Scientist: The starting design is a 66-residue minibinder against a gamma-glutamylcyclotransferase family protein from an unclassified Limnohabitans.

The target sequence, possibly one domain of the protein, is MSKIVSVFFYGSFMRPEVLAKSAVHPAKFEVAKLNGYDIALDPHANIFPHPMTCVYGILIRASHAELDRLYGVKGVGVFLPEAVLVTVNDTHWVPALCFIPPSRNLQGPDTAYLERLIEAAHLRGLPQDYIARLERFRANKKSPPVRRAQSPRKT

The starting binder is SQLDEAIEEFEEQNYGNPDIDASFLIQIAKAGKRERDSEGLKRLYEKYSSSNPKFAKAFEEILKER

Modelled complex:
Amino acid sequence: MSKIVSVFFYGSFMRPEVLAKSAVHPAKFEVAKLNGYDIALDPHANIFPHPMTCVYGILIRASHAELDRLYGVKGVGVFLPEAVLVTVNDTHWVPALCFIPPSRNLQGPDTAYLERLIEAAHLRGLPQDYIARLERFRANKKSPPVRRAQSPRKT
Amino acid sequence: SQLDEAIEEFEEQNYGNPDIDASFLIQIAKAGKRERDSEGLKRLYEKYSSSNPKFAKAFEEILKER
């Protein structure tokens, strides 16, 4: 029997259709908070340690095979697993894997990606104050360097 | 306690890899310190310090901060 682990998603994998492309169909999810991290869009969702702030996302249970389908990719980017502790329902701590790009880029937000991220945040019921934080990235008007209008990287 | 619940969640996921286990235990310890759960921290250390030396060393550093 495959081992099941908790995984915290903060980017494109909050979108159910993105999970479905890799045959990942979670029976349930929970809204979760990652304290001590902040989020950037450079040009896609990337998170990094930052005291006194937090990142919201979803917690799901997944098998190693499902994670391999999501992250063990034909794509170009490599995401590195980090051990994090998320909070569910403000009081319940859950150890979870969180996959983070190895470095930050000095690029502005991909606007199409940002709008899909905001839509996913609404769909998943993330707190409105957090969604407002995401919406503030709209004020950053730099276009990201283009990879030929191909699929953007996913988290 | 929140720390005890986190330990239960950690034990359900057991990767069997000492480095990954240490990383999770370190995060639980940091959270326990922030919440000032001295008894929970003591239980965590007693349970895992012998079996995970990497965690034990990091735990002592966590207690010295602040």

How does it sit?

Colleague: Every structure and outcome here is a computational prediction, with no assay behind it. The binder lays its first two helices and their connecting loop against the target's strands. Its Gln2, Leu3, Ala6, Ala31 and Glu35 surround target Trp93. Binder Glu5 and Glu9 hydrogen-bond to target His92, and Glu9 also pairs with target Arg61. In the loop, Gln13 and Tyr15 rest on target Val5, while the second helix's Phe24 covers target Ala83 and Pro95 through Leu97.

Scientist: What happens with asparagine 14 to aspartate, in the binder's loop?

Colleague: It is predicted to be advantageous and becomes the best design so far. Asn14 only grazes target Lys3. Asp14 packs against that lysine and forms a salt bridge with it, while backbone hydrogen bonds appear with target Ile4 and His64. A negative charge beside the lysine plausibly helps seat the loop.

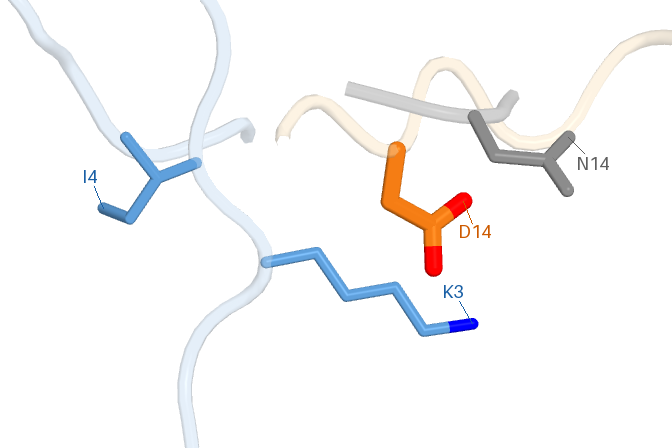
Asparagine 14 to aspartate near target Lys3 and Ile4, with the old side chain gray, the new one orange and target residues blue. These views use one predicted model apiece and draw its polar contacts as dashes; the discussion ignores those that don't recur across predictions.

Scientist: And next door, tyrosine 15 to glutamate?

Colleague: The prediction is about level, so Tyr15 stays. Glutamate trades the ring's packing on target Val5 for a hydrogen bond to target His64. Binder Asp14 loses its own bond to that histidine, and binder Gln27 gains contact with target Val84. The gains and losses may simply cancel.

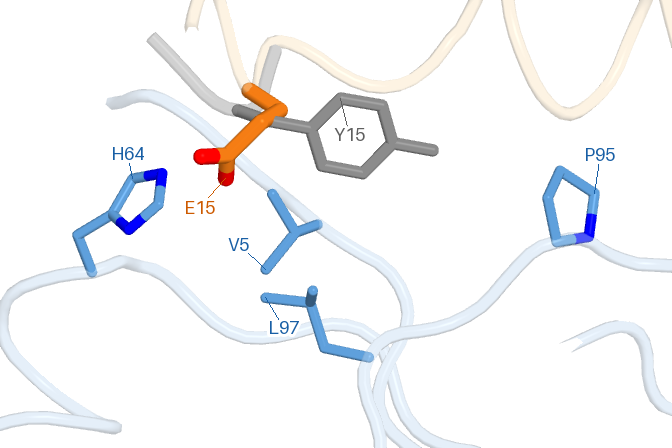
Tyrosine 15 to glutamate, with target Val5, His64, Pro95 and Leu97.

Scientist: In the second helix, what about glutamate 35 to tryptophan?

Colleague: It is predicted to be tolerated, without gain, and is not kept. Either side chain packs on target Trp93. Binder Gln2 shifts its hydrogen bond from target Thr91 to Trp93, and binder Glu5 loses its bond to target His92.

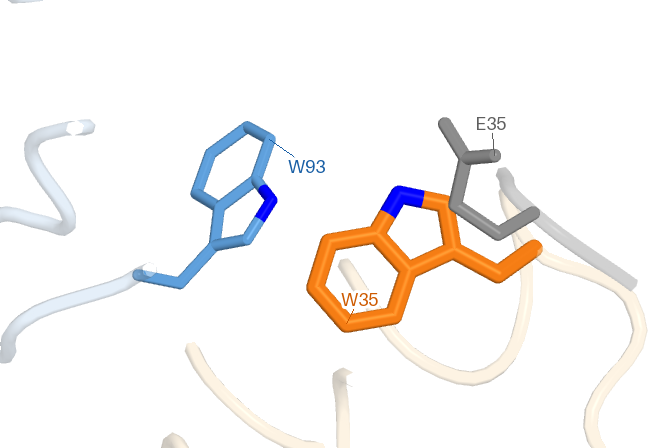
Glutamate 35 to tryptophan beside target Trp93.

Scientist: How does glutamate 35 to tyrosine compare?

Colleague: It draws even with the best design so far, which stands. Tyrosine also leans on target Trp93, and the other contacts are unchanged. Apparently an aromatic ring here offers no advantage over glutamate.

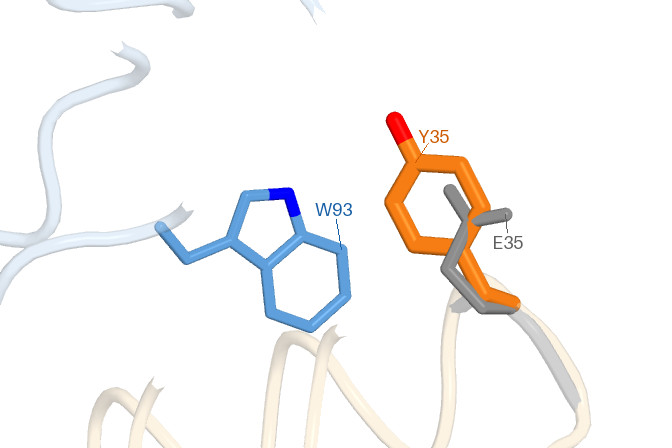
Glutamate 35 to tyrosine beside target Trp93.

Scientist: The next step is tyrosine 48 to histidine, in the third helix.

Colleague: That comes out behind in the prediction and is dropped. Neither residue makes lasting contact with the target, yet binder Asp14 loses its backbone bond to target Ile4. An indirect effect through the binder's fold is possible, but the contacts don't establish it.

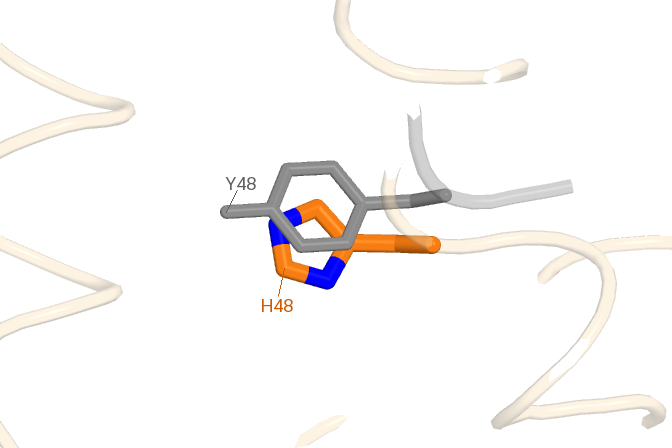
Tyrosine 48 to histidine, with no target residue near enough to draw.

Scientist: What about glutamate 9 to proline together with phenylalanine 24 to isoleucine?

Colleague: The pair is predicted to be severely damaging, so both are discarded. Pro9 keeps contact with target Pro95 but gives up Arg61, His92 and Val94, and binder Glu5 also leaves His92. Ile24 still touches target Ala83 and Pro95 but no longer Ala96 or Leu97. Proline could distort the first helix as well as removing a charge, though this step cannot apportion the blame.

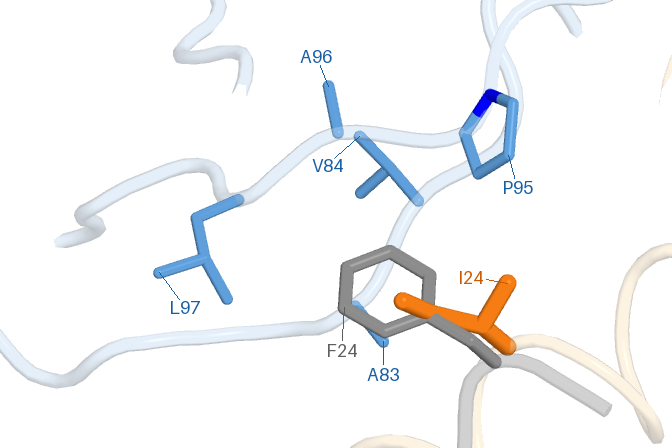
Phenylalanine 24 to isoleucine, with target Ala83, Val84, Pro95, Ala96 and Leu97.

Scientist: And glutamate 9 to asparagine, alone?

Colleague: It falls behind in the prediction, and Glu9 stays. Asparagine hydrogen-bonds to the backbone of target Trp93 and still touches Pro95, but loses the Arg61 salt bridge and the contacts with His92 and Val94. Binder Asp14's backbone bond to target Ile4 goes too. This site seems to suit glutamate's reach and charge.

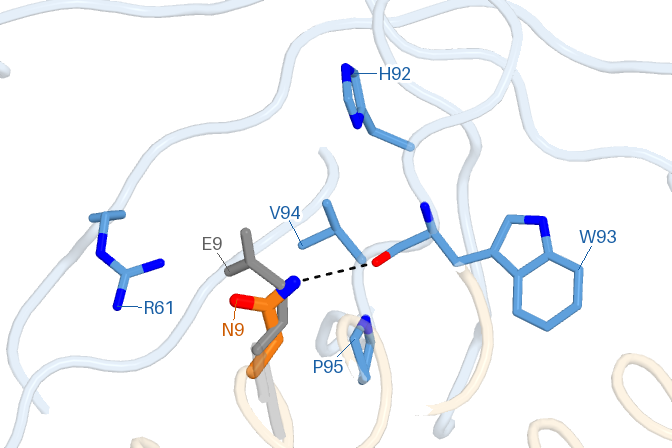
Glutamate 9 to asparagine, with target Arg61 and His92 through Pro95.

Scientist: One position along, what does phenylalanine 10 to histidine do?

Colleague: This substitution is predicted to be damaging and is set aside. Both rings merely brush target Pro95, so the contacts don't explain it. The more hydrophobic phenylalanine may support the binder's own packing.

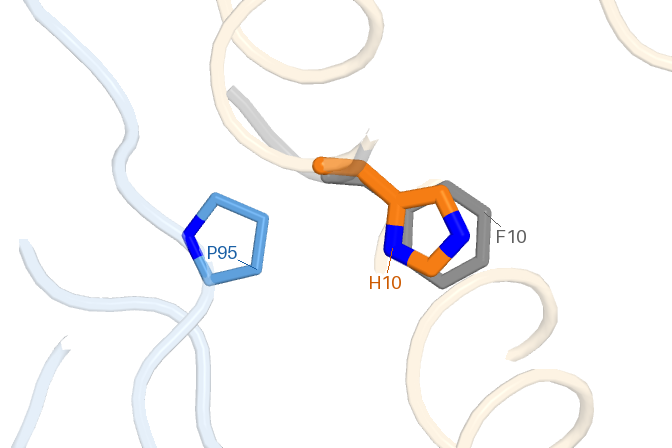
Phenylalanine 10 to histidine near target Pro95.

Scientist: How about serine 23 to leucine with glutamate 35 to alanine, both in the second helix?

Colleague: Together they come out ahead in the prediction, and both carry forward. Position 23 hardly reaches target Ala83 either way, and Ala35 packs on target Trp93 as glutamate does. The new contact is elsewhere, a salt bridge from binder Glu12 to target Arg61. Leucine and alanine both favor helices, which may help, but neither can be credited alone.

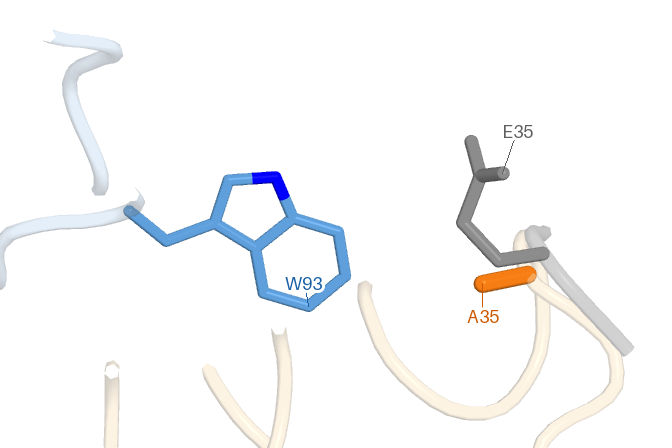
Glutamate 35 to alanine beside target Trp93.

Scientist: At the start of the first helix, what about glutamine 2 to tryptophan?

Colleague: It lands far behind in the prediction, so Gln2 remains. Tryptophan touches target Trp93 but loses glutamine's packing and backbone hydrogen bond at target Thr91. Binder Ile28 also leaves target Pro95, and Ala35 leaves Trp93, suggesting that the bulky ring disturbs how the second helix sits.

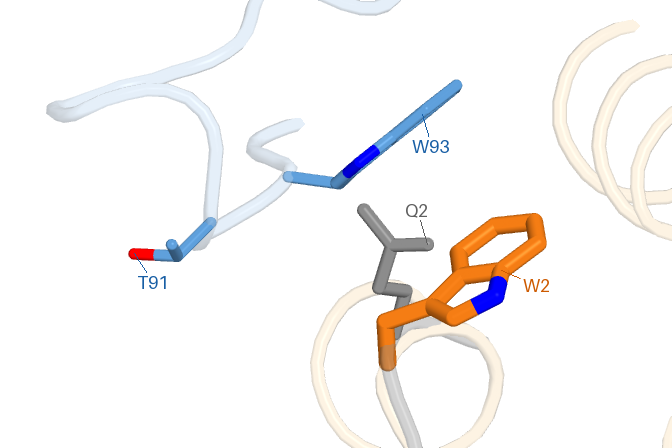
Glutamine 2 to tryptophan, with target Thr91 and Trp93.

Scientist: And phenylalanine 24 to alanine?

Colleague: This is predicted to be advantageous, giving a new best design so far. Phenylalanine's broad packing shrinks to a light touch on target Ala83 and Pro95. However, binder Tyr15 now packs on target Leu97 and hydrogen-bonds to the Pro95 backbone, and binder Asp14 regains its salt bridge to target Lys3, which has lapsed along the way. Removing the ring may give the loop room to settle.

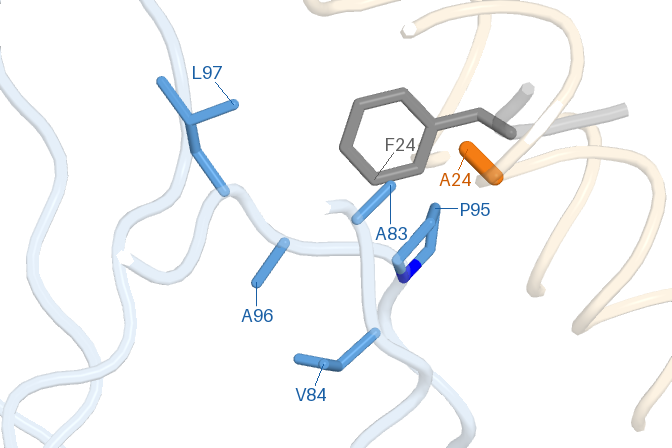
Phenylalanine 24 to alanine, with target Ala83, Val84, Pro95, Ala96 and Leu97.

Scientist: In that loop, what about aspartate 14 to valine plus tyrosine 15 to threonine?

Colleague: The prediction puts the pair far behind, and neither is kept. Val14 loses the salt bridge to target Lys3 and the backbone bonds to Ile4 and His64. Thr15 scarcely reaches target Val5, abandoning Leu97 and the backbone of Pro95 and Ala96. These short, branched residues seem unable to maintain the loop's hold, though their separate effects are unknown.

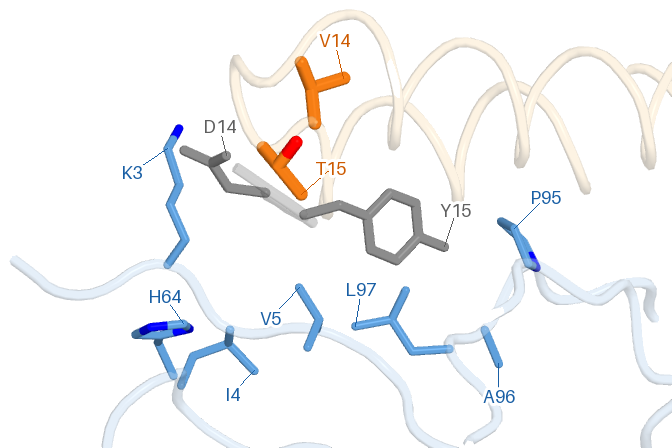
Aspartate 14 to valine and tyrosine 15 to threonine, with target Lys3 through Val5, His64 and Pro95 through Leu97.

Scientist: Next comes isoleucine 20 to threonine with leucine 23 to phenylalanine.

Colleague: They are predicted to be tolerated, with no improvement to carry forward. Thr20 gives up isoleucine's packing on target Pro81 and only skims Ala83 and Leu97. Phe23, like leucine, sits at the fringe of target Ala83. This edge of the interface appears forgiving.

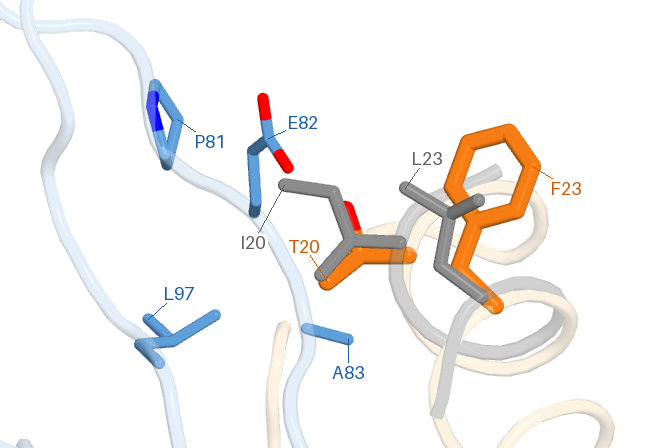
Isoleucine 20 to threonine and leucine 23 to phenylalanine, with target Pro81 through Ala83 and Leu97.

Scientist: What does glutamine 2 to asparagine give?

Colleague: It comes out roughly even in the prediction, so glutamine stays. The shorter amide preserves the hydrogen bond to target Thr91's backbone and the contact with Trp93. Packing on Thr91 and binder Asp14's salt bridge to target Lys3 disappear, at no clear overall cost.

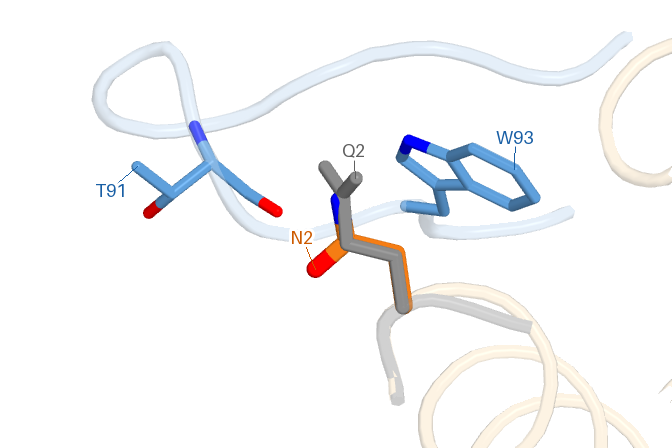
Glutamine 2 to asparagine, with target Thr91 and Trp93.

Scientist: And glutamine 2 to phenylalanine?

Colleague: That is predicted to be strongly damaging and is dropped. The ring packs on target Thr91 and Trp93 but cannot make glutamine's hydrogen bond, and binder Leu3 and Ala35 both lose Trp93. As with tryptophan, a ring here seems to displace other binder residues.

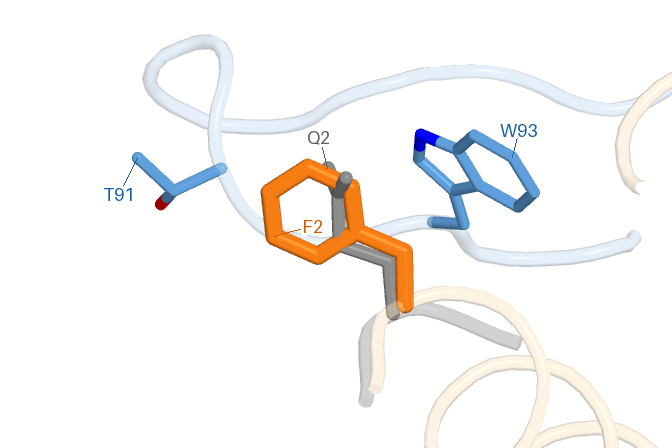
Glutamine 2 to phenylalanine, with target Thr91 and Trp93.

Scientist: A turn along the helix, how does alanine 6 to leucine fare?

Colleague: It comes out well behind in the prediction, and Ala6 is retained. Leucine keeps target Trp93 and adds Leu85, and binder Tyr15 and Gln27 gain contacts too. But the binder loses Gln2's bond to target Thr91, Leu3's packing on Trp93 and Asp14's salt bridge to Lys3. The larger side chain probably wedges the helix out of place.

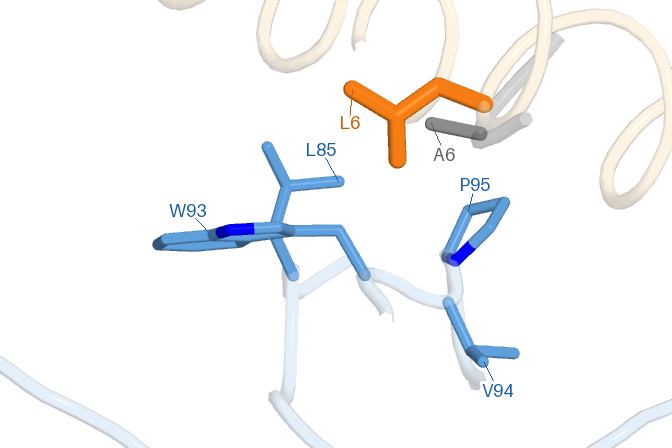
Alanine 6 to leucine, with target Leu85, Trp93, Val94 and Pro95.

Scientist: What about leucine 3 to phenylalanine?

Colleague: The substitution is predicted to be damaging, so Leu3 stays. Both residues pack on target Trp93 and no other contact changes, which leaves the cause unclear. A flat ring may simply fit less well.

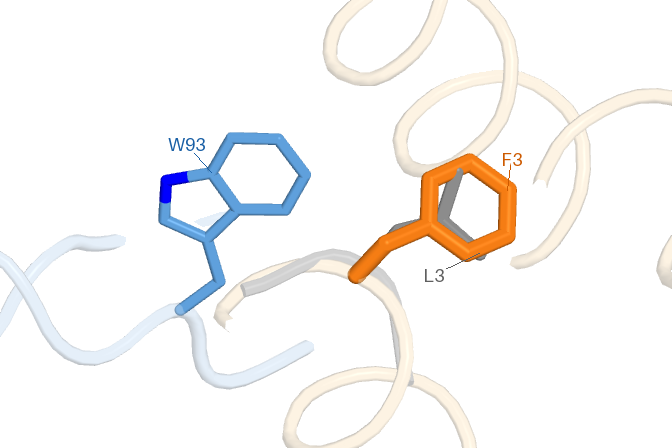
Leucine 3 to phenylalanine beside target Trp93.

Scientist: And glutamine 2 to lysine?

Colleague: It is predicted to be tolerated, but brings no gain and is not adopted. Lysine packs on target Thr91 and Trp93 without the backbone hydrogen bond. That bond therefore looks dispensable, and the trouble with aromatics here more likely lies in their shape.

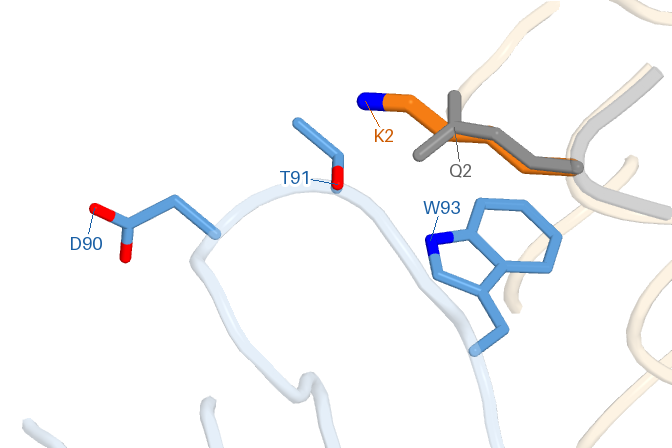
Glutamine 2 to lysine, with target Asp90, Thr91 and Trp93.

Scientist: Which design is best overall?

Colleague: The one combining asparagine 14 to aspartate, serine 23 to leucine, phenylalanine 24 to alanine and glutamate 35 to alanine. It comes out far ahead of the start in the prediction, with a confidently modelled interface.

Its sequence is SQLDEAIEEFEEQDYGNPDIDALALIQIAKAGKRARDSEGLKRLYEKYSSSNPKFAKAFEEILKER

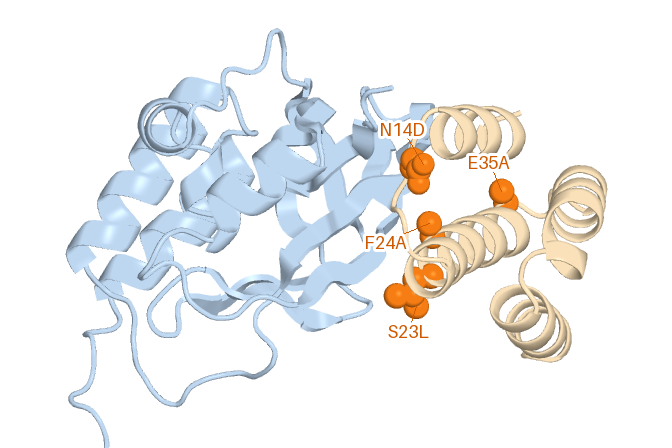
The final complex, with the target pale blue, the binder pale orange and side chains that differ from the start as orange spheres.

Scientist: So what does this target want from a binder?

Colleague: The predictions favor a close fit around target Trp93, with leucine at binder position 3, alanine at 6 and a polar, nonaromatic residue at 2. Position 35 accepts varied side chains. They favor glutamate at 9, facing target Arg61 and His92, with Glu5 and Glu12 alongside. In the loop, they favor aspartate at 14 beside target Lys3, while Gln13 and Tyr15 hydrogen-bond to the target's backbone. Glutamate at 15 is tolerated while Phe24 is present. Alanine is preferred to phenylalanine at 24, apparently leaving room for Tyr15.

The predictions argue against aromatics at 2 or 3, added bulk at 6, losing the acid at 9, and putting short, branched residues at 14 and 15 together. They also favor keeping binder Phe10 and Tyr48 over histidine, although those residues make little or no contact with the target.